# Editing a minibinder against a DUF2963 protein

The target is a DUF2963 domain-containing protein from *Candidatus* Phytoplasma solani.

Target sequence: MQKAKEYQTTYYQPDGTTVDYITEFDPSTRKIVKATIFQQDGTTVDSISDFDPSTGEPVKTTTYQDDGTTVDFISDFDPSTGELVKTTFYQSDGTIFDIINF

Starting binder: MFAQLARLLRRIAAGGEPDTAEVRRFLVAVIHSLPFNDAGRELRREVKDMIRNDQAAQLSLSELEELYERVRRAQ

This is the structural model for those sequences.
Amino acid sequence: MQKAKEYQTTYYQPDGTTVDYITEFDPSTRKIVKATIFQQDGTTVDSISDFDPSTGEPVKTTTYQDDGTTVDFISDFDPSTGELVKTTFYQSDGTIFDIINF
Amino acid sequence: MFAQLARLLRRIAAGGEPDTAEVRRFLVAVIHSLPFNDAGRELRREVKDMIRNDQAAQLSLSELEELYERVRRAQ
């Protein structure tokens, strides 16, 4: 059974060949549910954003360190306003370094 | 997100001397207001380093205003 791959769009950097970001859409609402943003190399993840499928507004962004796998910080958003609510910064070992409430 | 950034700066400016907690909020908002182009990626790294090196208490209002203008120009 094929996943909803056909509800995905790839955007490229100005060179036209290096991936910039990929958006994924809910097949029933056709609203964005996920965006994966890559670093300049087009293969290493910079961040992943999750969106509320009913509103299309962001709810959470996970930002990675340069390795593309170690969580650097996570920001939570109010889906009704799109505004920051909280950001949690992590140490490389996964323990919390700091929490910023807005 | 840019609207939230502007409100944070105005609140800091209205308070006279920058409060460290408000500056930290402003710096995070800078990170999330930047575009995904080369200038935006570079500034995001600079600001993340400021947060991790506990530099918020050392930033003046003039320096915060300059960061705001750098975000605006990167658009």

All structures and binding outcomes here are computational predictions, and none has been measured.

## Design 1

What happens with binder edits I31M and R45E, where Ile31 touches target Phe73 and Arg45 pairs with target Asp66?

Predicted binding is essentially unchanged, so the starting design remains the incumbent, the best so far. Met31 reaches target Phe89 as well as Phe73, while Glu45 has no lasting partner. Extra packing may offset the lost salt bridge.

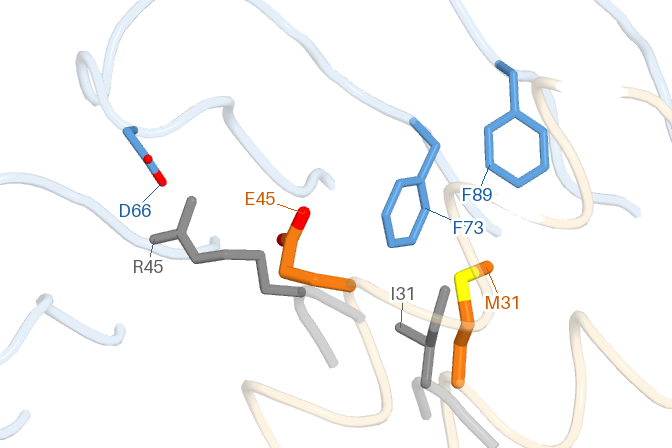
I31M and R45E (old side chains gray, new orange) with target Asp66, Phe73 and Phe89 (blue). These views use one predicted model apiece and draw its polar contacts as dashes; only those that persist from model to model count as bonds in the text.

## Design 2

Binder Met1 lies against target Phe77, Glu83 and Leu84, Ile31 against target Phe73, and Phe36 against target Ile37. How do M1Y, I31V and F36L fare?

This is a poorer predicted binder. Tyr1 only grazes target Gly82, and Val31 target Phe73, though Leu36 adds target Tyr21. Thinner packing at positions 1 and 31 may be responsible.

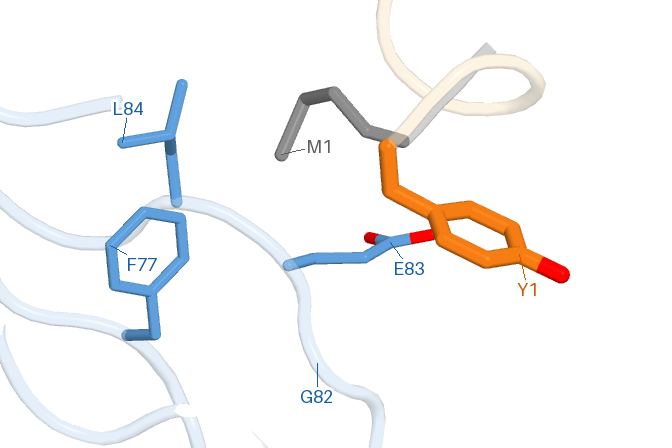
M1Y with target Phe77, Gly82, Glu83 and Leu84.

## Design 3

Binder Arg25 touches target Phe102 and hydrogen-bonds to the target's Asn101 backbone, while Val28 sits among target Leu84, Thr87, Phe89 and Phe102. What do R25K and V28I, both in helix 2, bring?

They bring a predicted gain and enter the incumbent. Lys25 rests on target Ile100 and Phe102, and Ile28 keeps valine's neighbors. Its extra carbon may fill this largely hydrophobic patch better, though neither edit is tested alone.

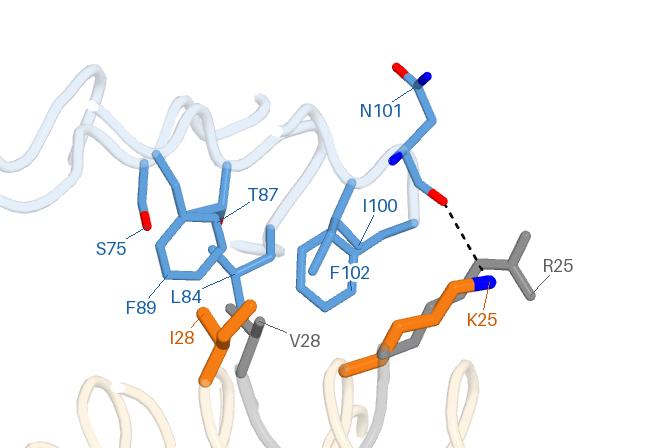
V28I and R25K with target Leu84, Thr87, Phe89, Ile100 and Phe102.

## Design 4

What follows from M1Q and K48A, when binder Met1 touches target Leu84, and Lys48 pairs with target Asp46 and leans on target Thr63?

The result is a predicted loss. Gln1 meets target Phe77 and hydrogen-bonds to the target's Gly82 backbone, but Ala48 holds no contact. Removing lysine's charge and reach from helix 3 probably outweighs the new contacts.

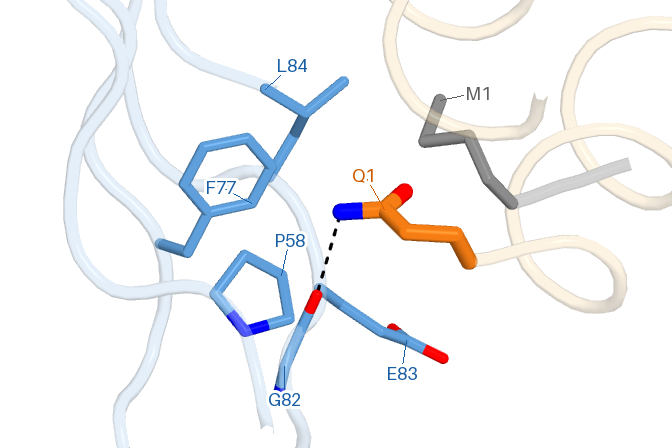
M1Q with target Phe77, Gly82 and Leu84.

## Design 5

Binder Gln4, in helix 1, touches target Glu83 and Leu84 and hydrogen-bonds to the latter's backbone; Lys48 meets target Asp46 and Thr63. How do Q4I and K48R compare with the incumbent?

They make a much poorer predicted binder. Ile4 shifts to target Phe102, and its side chain cannot hydrogen-bond. Arg48 keeps the salt bridge but leaves Thr63. Either lost interaction could matter, so preserving charge appears insufficient.

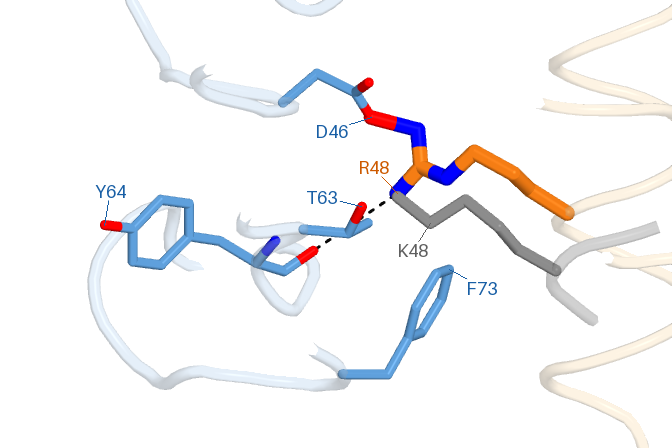
K48R with target Asp46 and Thr63.

## Design 6

Binder Ile28 nestles among target Leu84, Thr87, Phe89 and Phe102, and Phe36 now touches target Tyr21 and Ile37. What comes of I28H and F36Y?

A large predicted loss follows. His28 contacts only target Phe73 and Phe89, whereas Tyr36 keeps the same partners. The likelier cause is a polar ring fitting poorly where a branched hydrocarbon sat.

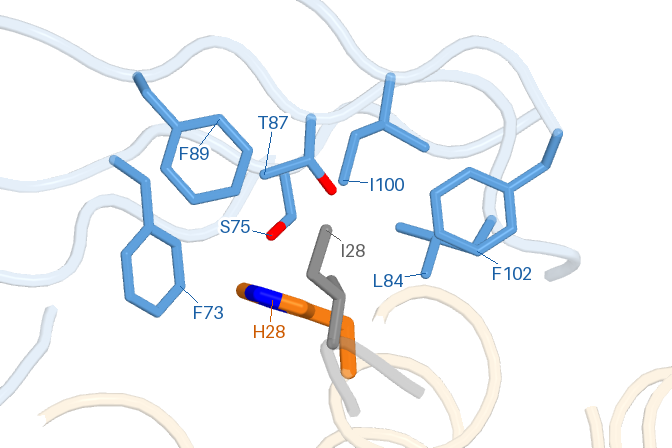
I28H with target Phe73, Leu84, Thr87, Phe89 and Phe102.

## Design 7

What about I31L and F36L, given that binder Ile31 now just brushes target Phe73 and loop residue Phe36 meets target Tyr21 and Ile37?

This better predicted binder becomes the incumbent. Leu31 settles against Phe73, while Leu36 retains its neighbors and adds a backbone hydrogen bond to Tyr21. F36L also appears in design 2, so its companion edits seem to matter; leucine's shape may suit position 31.

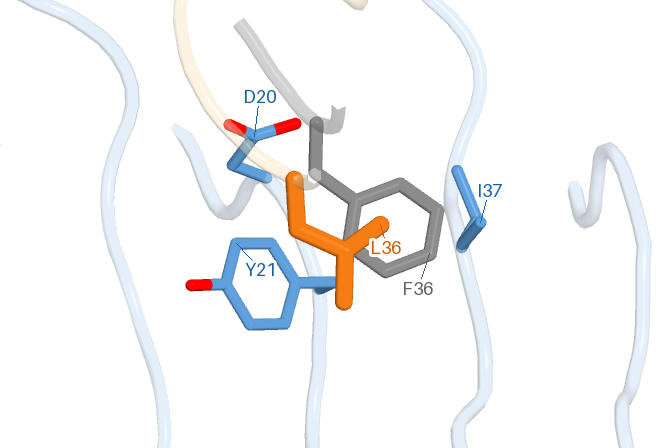
F36L with target Asp20, Tyr21 and Ile37.

## Design 8

Binder Arg24 pairs with target Asp98 and lies along target Ile100, while Ile51 touches target Phe89. Where do R24D and I51T lead?

They lead to a predicted loss. Asp24 scarcely reaches Ile100, and Thr51 has no stable contact. An acid cannot replace the salt bridge and threonine offers less hydrophobic surface, so both edits plausibly contribute.

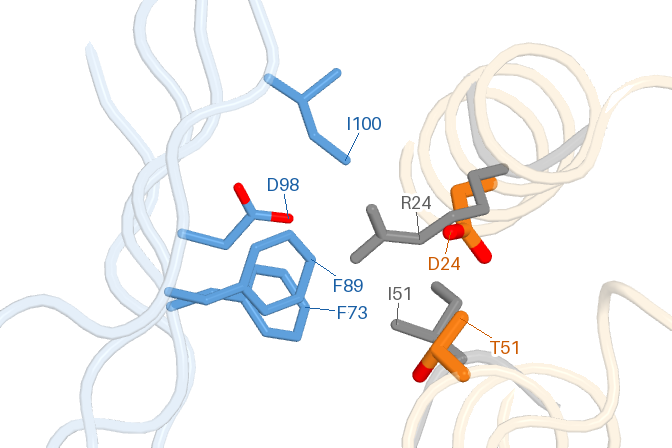
R24D and I51T with target Phe89, Asp98 and Ile100.

## Design 9

Binder Arg41 pairs with target Asp20 and hydrogen-bonds to the target's Phe38 backbone; Lys48 engages target Asp46 and Thr63. What do R41Q and K48D do in helix 3?

The predicted loss is large. The binder cannot be placed reliably, so its contacts are unknown. Removing positive charges that face aspartates, and adding a negative one, probably spoils the electrostatic match.

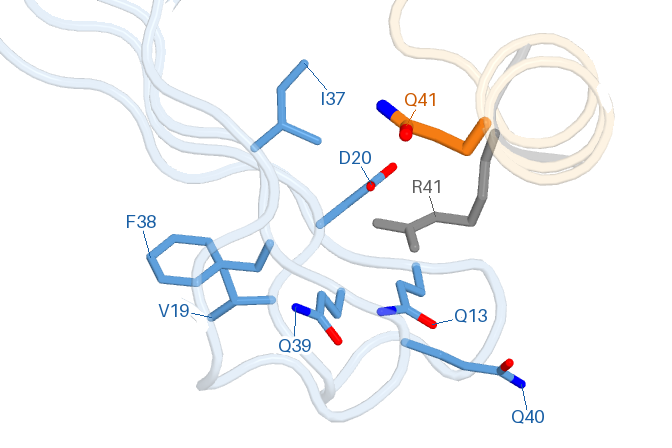
R41Q, overlaid on the incumbent's pose, with target Asp20, Phe38 and Gln40.

## Design 10

How do I28V and I51L fare, with binder Ile28 touching target Leu84, Thr87, Phe89 and Phe102, and binder Ile51 also meeting Phe89?

The design is a poorer predicted binder. Val28 loses Phe89, and Leu51 only skims it. Covering this aromatic ring seems to depend on side-chain size and branching, although the edits' effects cannot be separated.

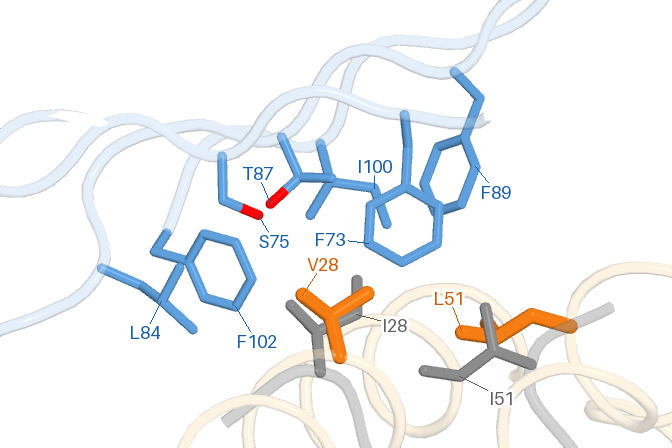
I28V and I51L with target Leu84, Thr87, Phe89 and Phe102.

## Design 11

In helix 2, binder Ala29 grazes target Leu84, while His32 sits among target Thr61, Ser75, Phe77 and Leu84, hydrogen-bonding to the serine. What results from A29L and H32I?

A much poorer predicted binder results. Leu29 contacts target Leu84 and Phe102, but binder Met1 and Ile28 lose Leu84. Ile32 retains only Thr61 and Phe77. The missing hydrogen bond, crowding by Leu29, or both could explain this.

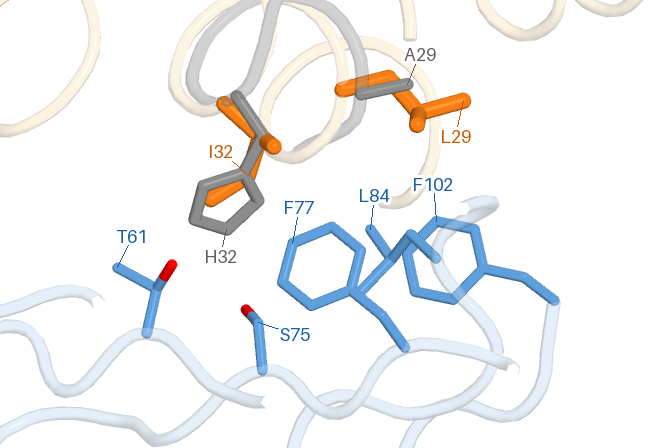
H32I and A29L with target Thr61, Ser75, Phe77, Leu84 and Phe102.

## Design 12

Binder Arg44 touches target Ile37, while Arg52 pairs with target Asp66 and Asp72 and hydrogen-bonds to the target's Tyr64 backbone. What is the effect of R44F and R52Y?

It is a large predicted loss. Phe44 merely brushes target Asp46 and Ser47, and Tyr52 hardly reaches Asp72. Neutral rings seem poor substitutes for flexible, positive side chains on this acidic surface.

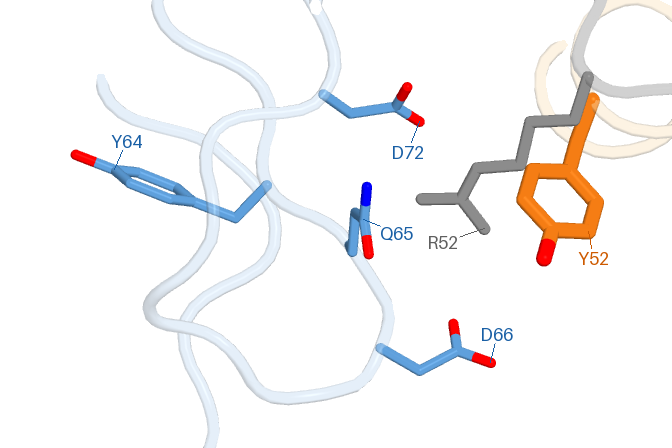
R52Y with target Tyr64, Asp66 and Asp72.

## Design 13

Binder Arg10 has no lasting target contact, Leu36 meets target Tyr21 and Ile37, and Asp38 touches target Pro14 near the target's like-charged Asp20. How do R10D, L36I and D38E perform?

Together they give a predicted gain and form the new incumbent. Asp10 remains unengaged, and Ile36 keeps leucine's neighbors without its backbone hydrogen bond. Glu38 adds a backbone hydrogen bond to Asp20, although their charges stay close. Binder Asn37 gains target Tyr21, and Arg41 target Gln40. The loop and start of helix 3 may sit more snugly, but no single edit can be credited.

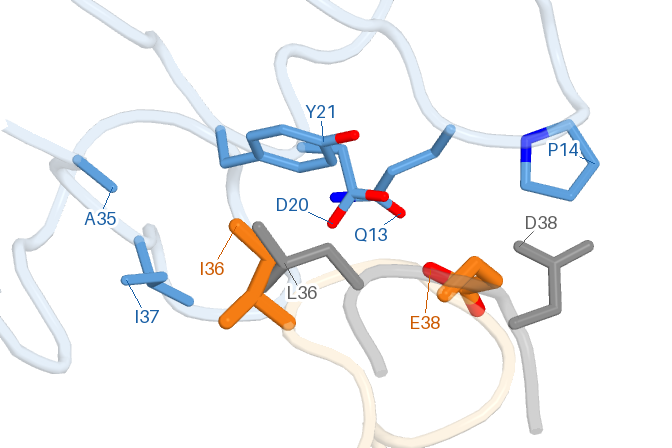
L36I and D38E with target Pro14, Asp20, Tyr21 and Ile37.

## Design 14

What happens with R7Q and R41H, where binder Arg7 pairs with target Glu83, and Arg41 pairs with target Asp20 while contacting target Phe38 and Gln40?

This is a poorer predicted binder. Gln7 has no steady partner, and His41 touches and hydrogen-bonds to Asp20 alone. Giving up salt bridges for shorter, largely neutral side chains is the likely cost.

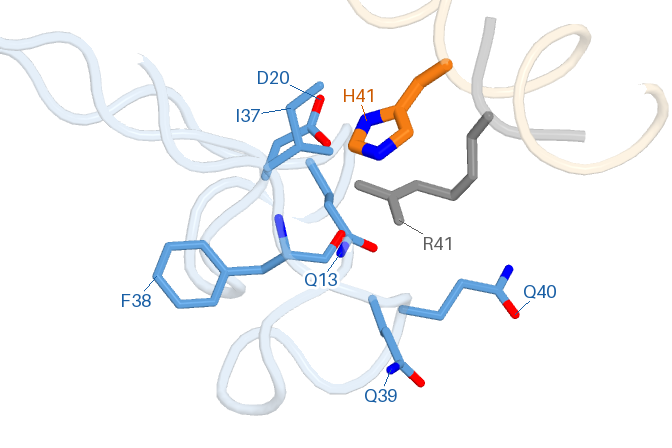
R41H with target Asp20, Phe38 and Gln40.

## Design 15

Binder Met1 touches target Leu84, and His32 contacts target Thr61, Ser75, Phe77 and Leu84. What do M1F and H32D bring?

They bring a large predicted loss. Phe1 makes no lasting contact, while Asp32 keeps only Phe77 and Leu84. As in design 11, the Ser75 hydrogen bond disappears, suggesting that histidine's combination of ring and polarity suits this site.

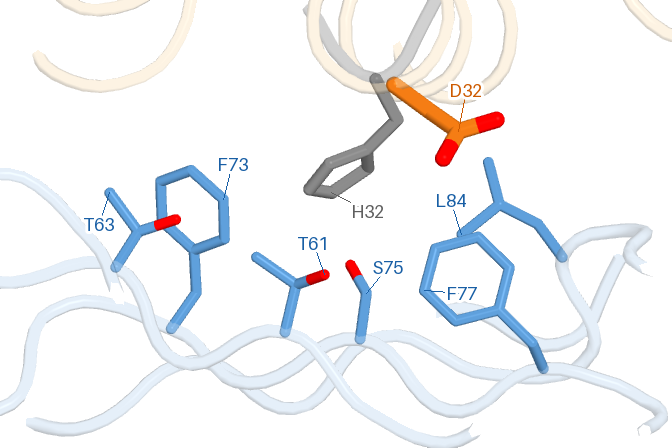
H32D with target Thr61, Ser75, Phe77 and Leu84.

## Design 16

How do I36F and R52E fare, when binder Ile36 rests on target Tyr21 and Ile37, and Arg52 engages target Tyr64, Asp66 and Asp72?

The outcome is a predicted loss. Phe36 keeps the same partners, though neighboring binder Asn37 loses Tyr21. Glu52 places negative charge beside Asp66 and Asp72, so repulsion is a likely contributor.

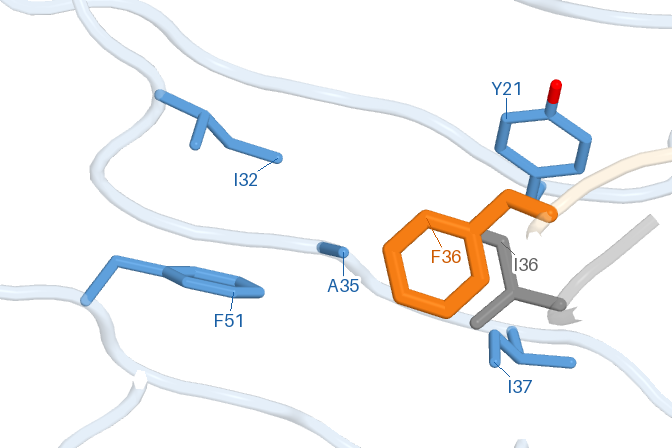
I36F with target Tyr21, Ala35 and Ile37.

## What the predictions favor

Design 13 is the best overall and a much better predicted binder than the start, with a confidently modelled interface. It carries R10D, R25K, V28I, I31L, F36I and D38E.

Final binder: MFAQLARLLDRIAAGGEPDTAEVRKFLIAVLHSLPINEAGRELRREVKDMIRNDQAAQLSLSELEELYERVRRAQ

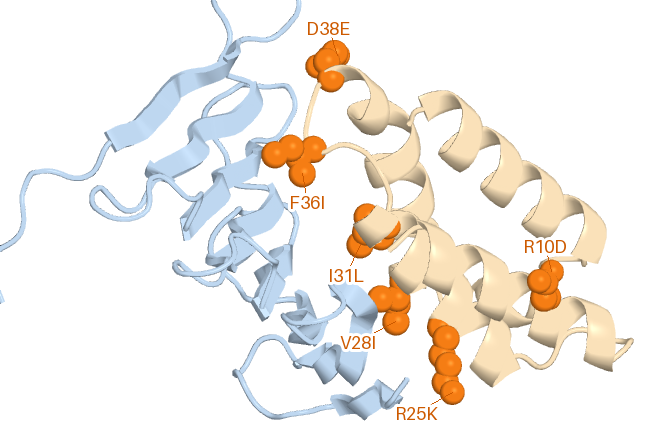
The final complex, with the target pale blue, the binder pale orange and side chains that differ from the start as orange spheres.

Because edits come in groups, each position's preference is an inference. The predictions favor aliphatic side chains against the target's aromatic residues: binder Ile28 and Ile51 on target Phe89, Leu31 on target Phe73, and isoleucine or leucine at position 36 beside target Tyr21. They also favor specific hydrogen bonds, from binder His32 to target Ser75 and from Gln4 to the target's Leu84 backbone.

Around these, they favor positive charges facing target acids: binder Arg7, Arg24, Arg41 and Lys48 opposite target Glu83, Asp98, Asp20 and Asp46, respectively, and Arg52 opposite target Asp66 and Asp72. Binder Arg45 appears more tolerant. The predictions argue against neutralizing or reversing those other charges, putting polar side chains at positions 28 or 51, and replacing Gln4 or His32 with residues that lose their hydrogen bonds.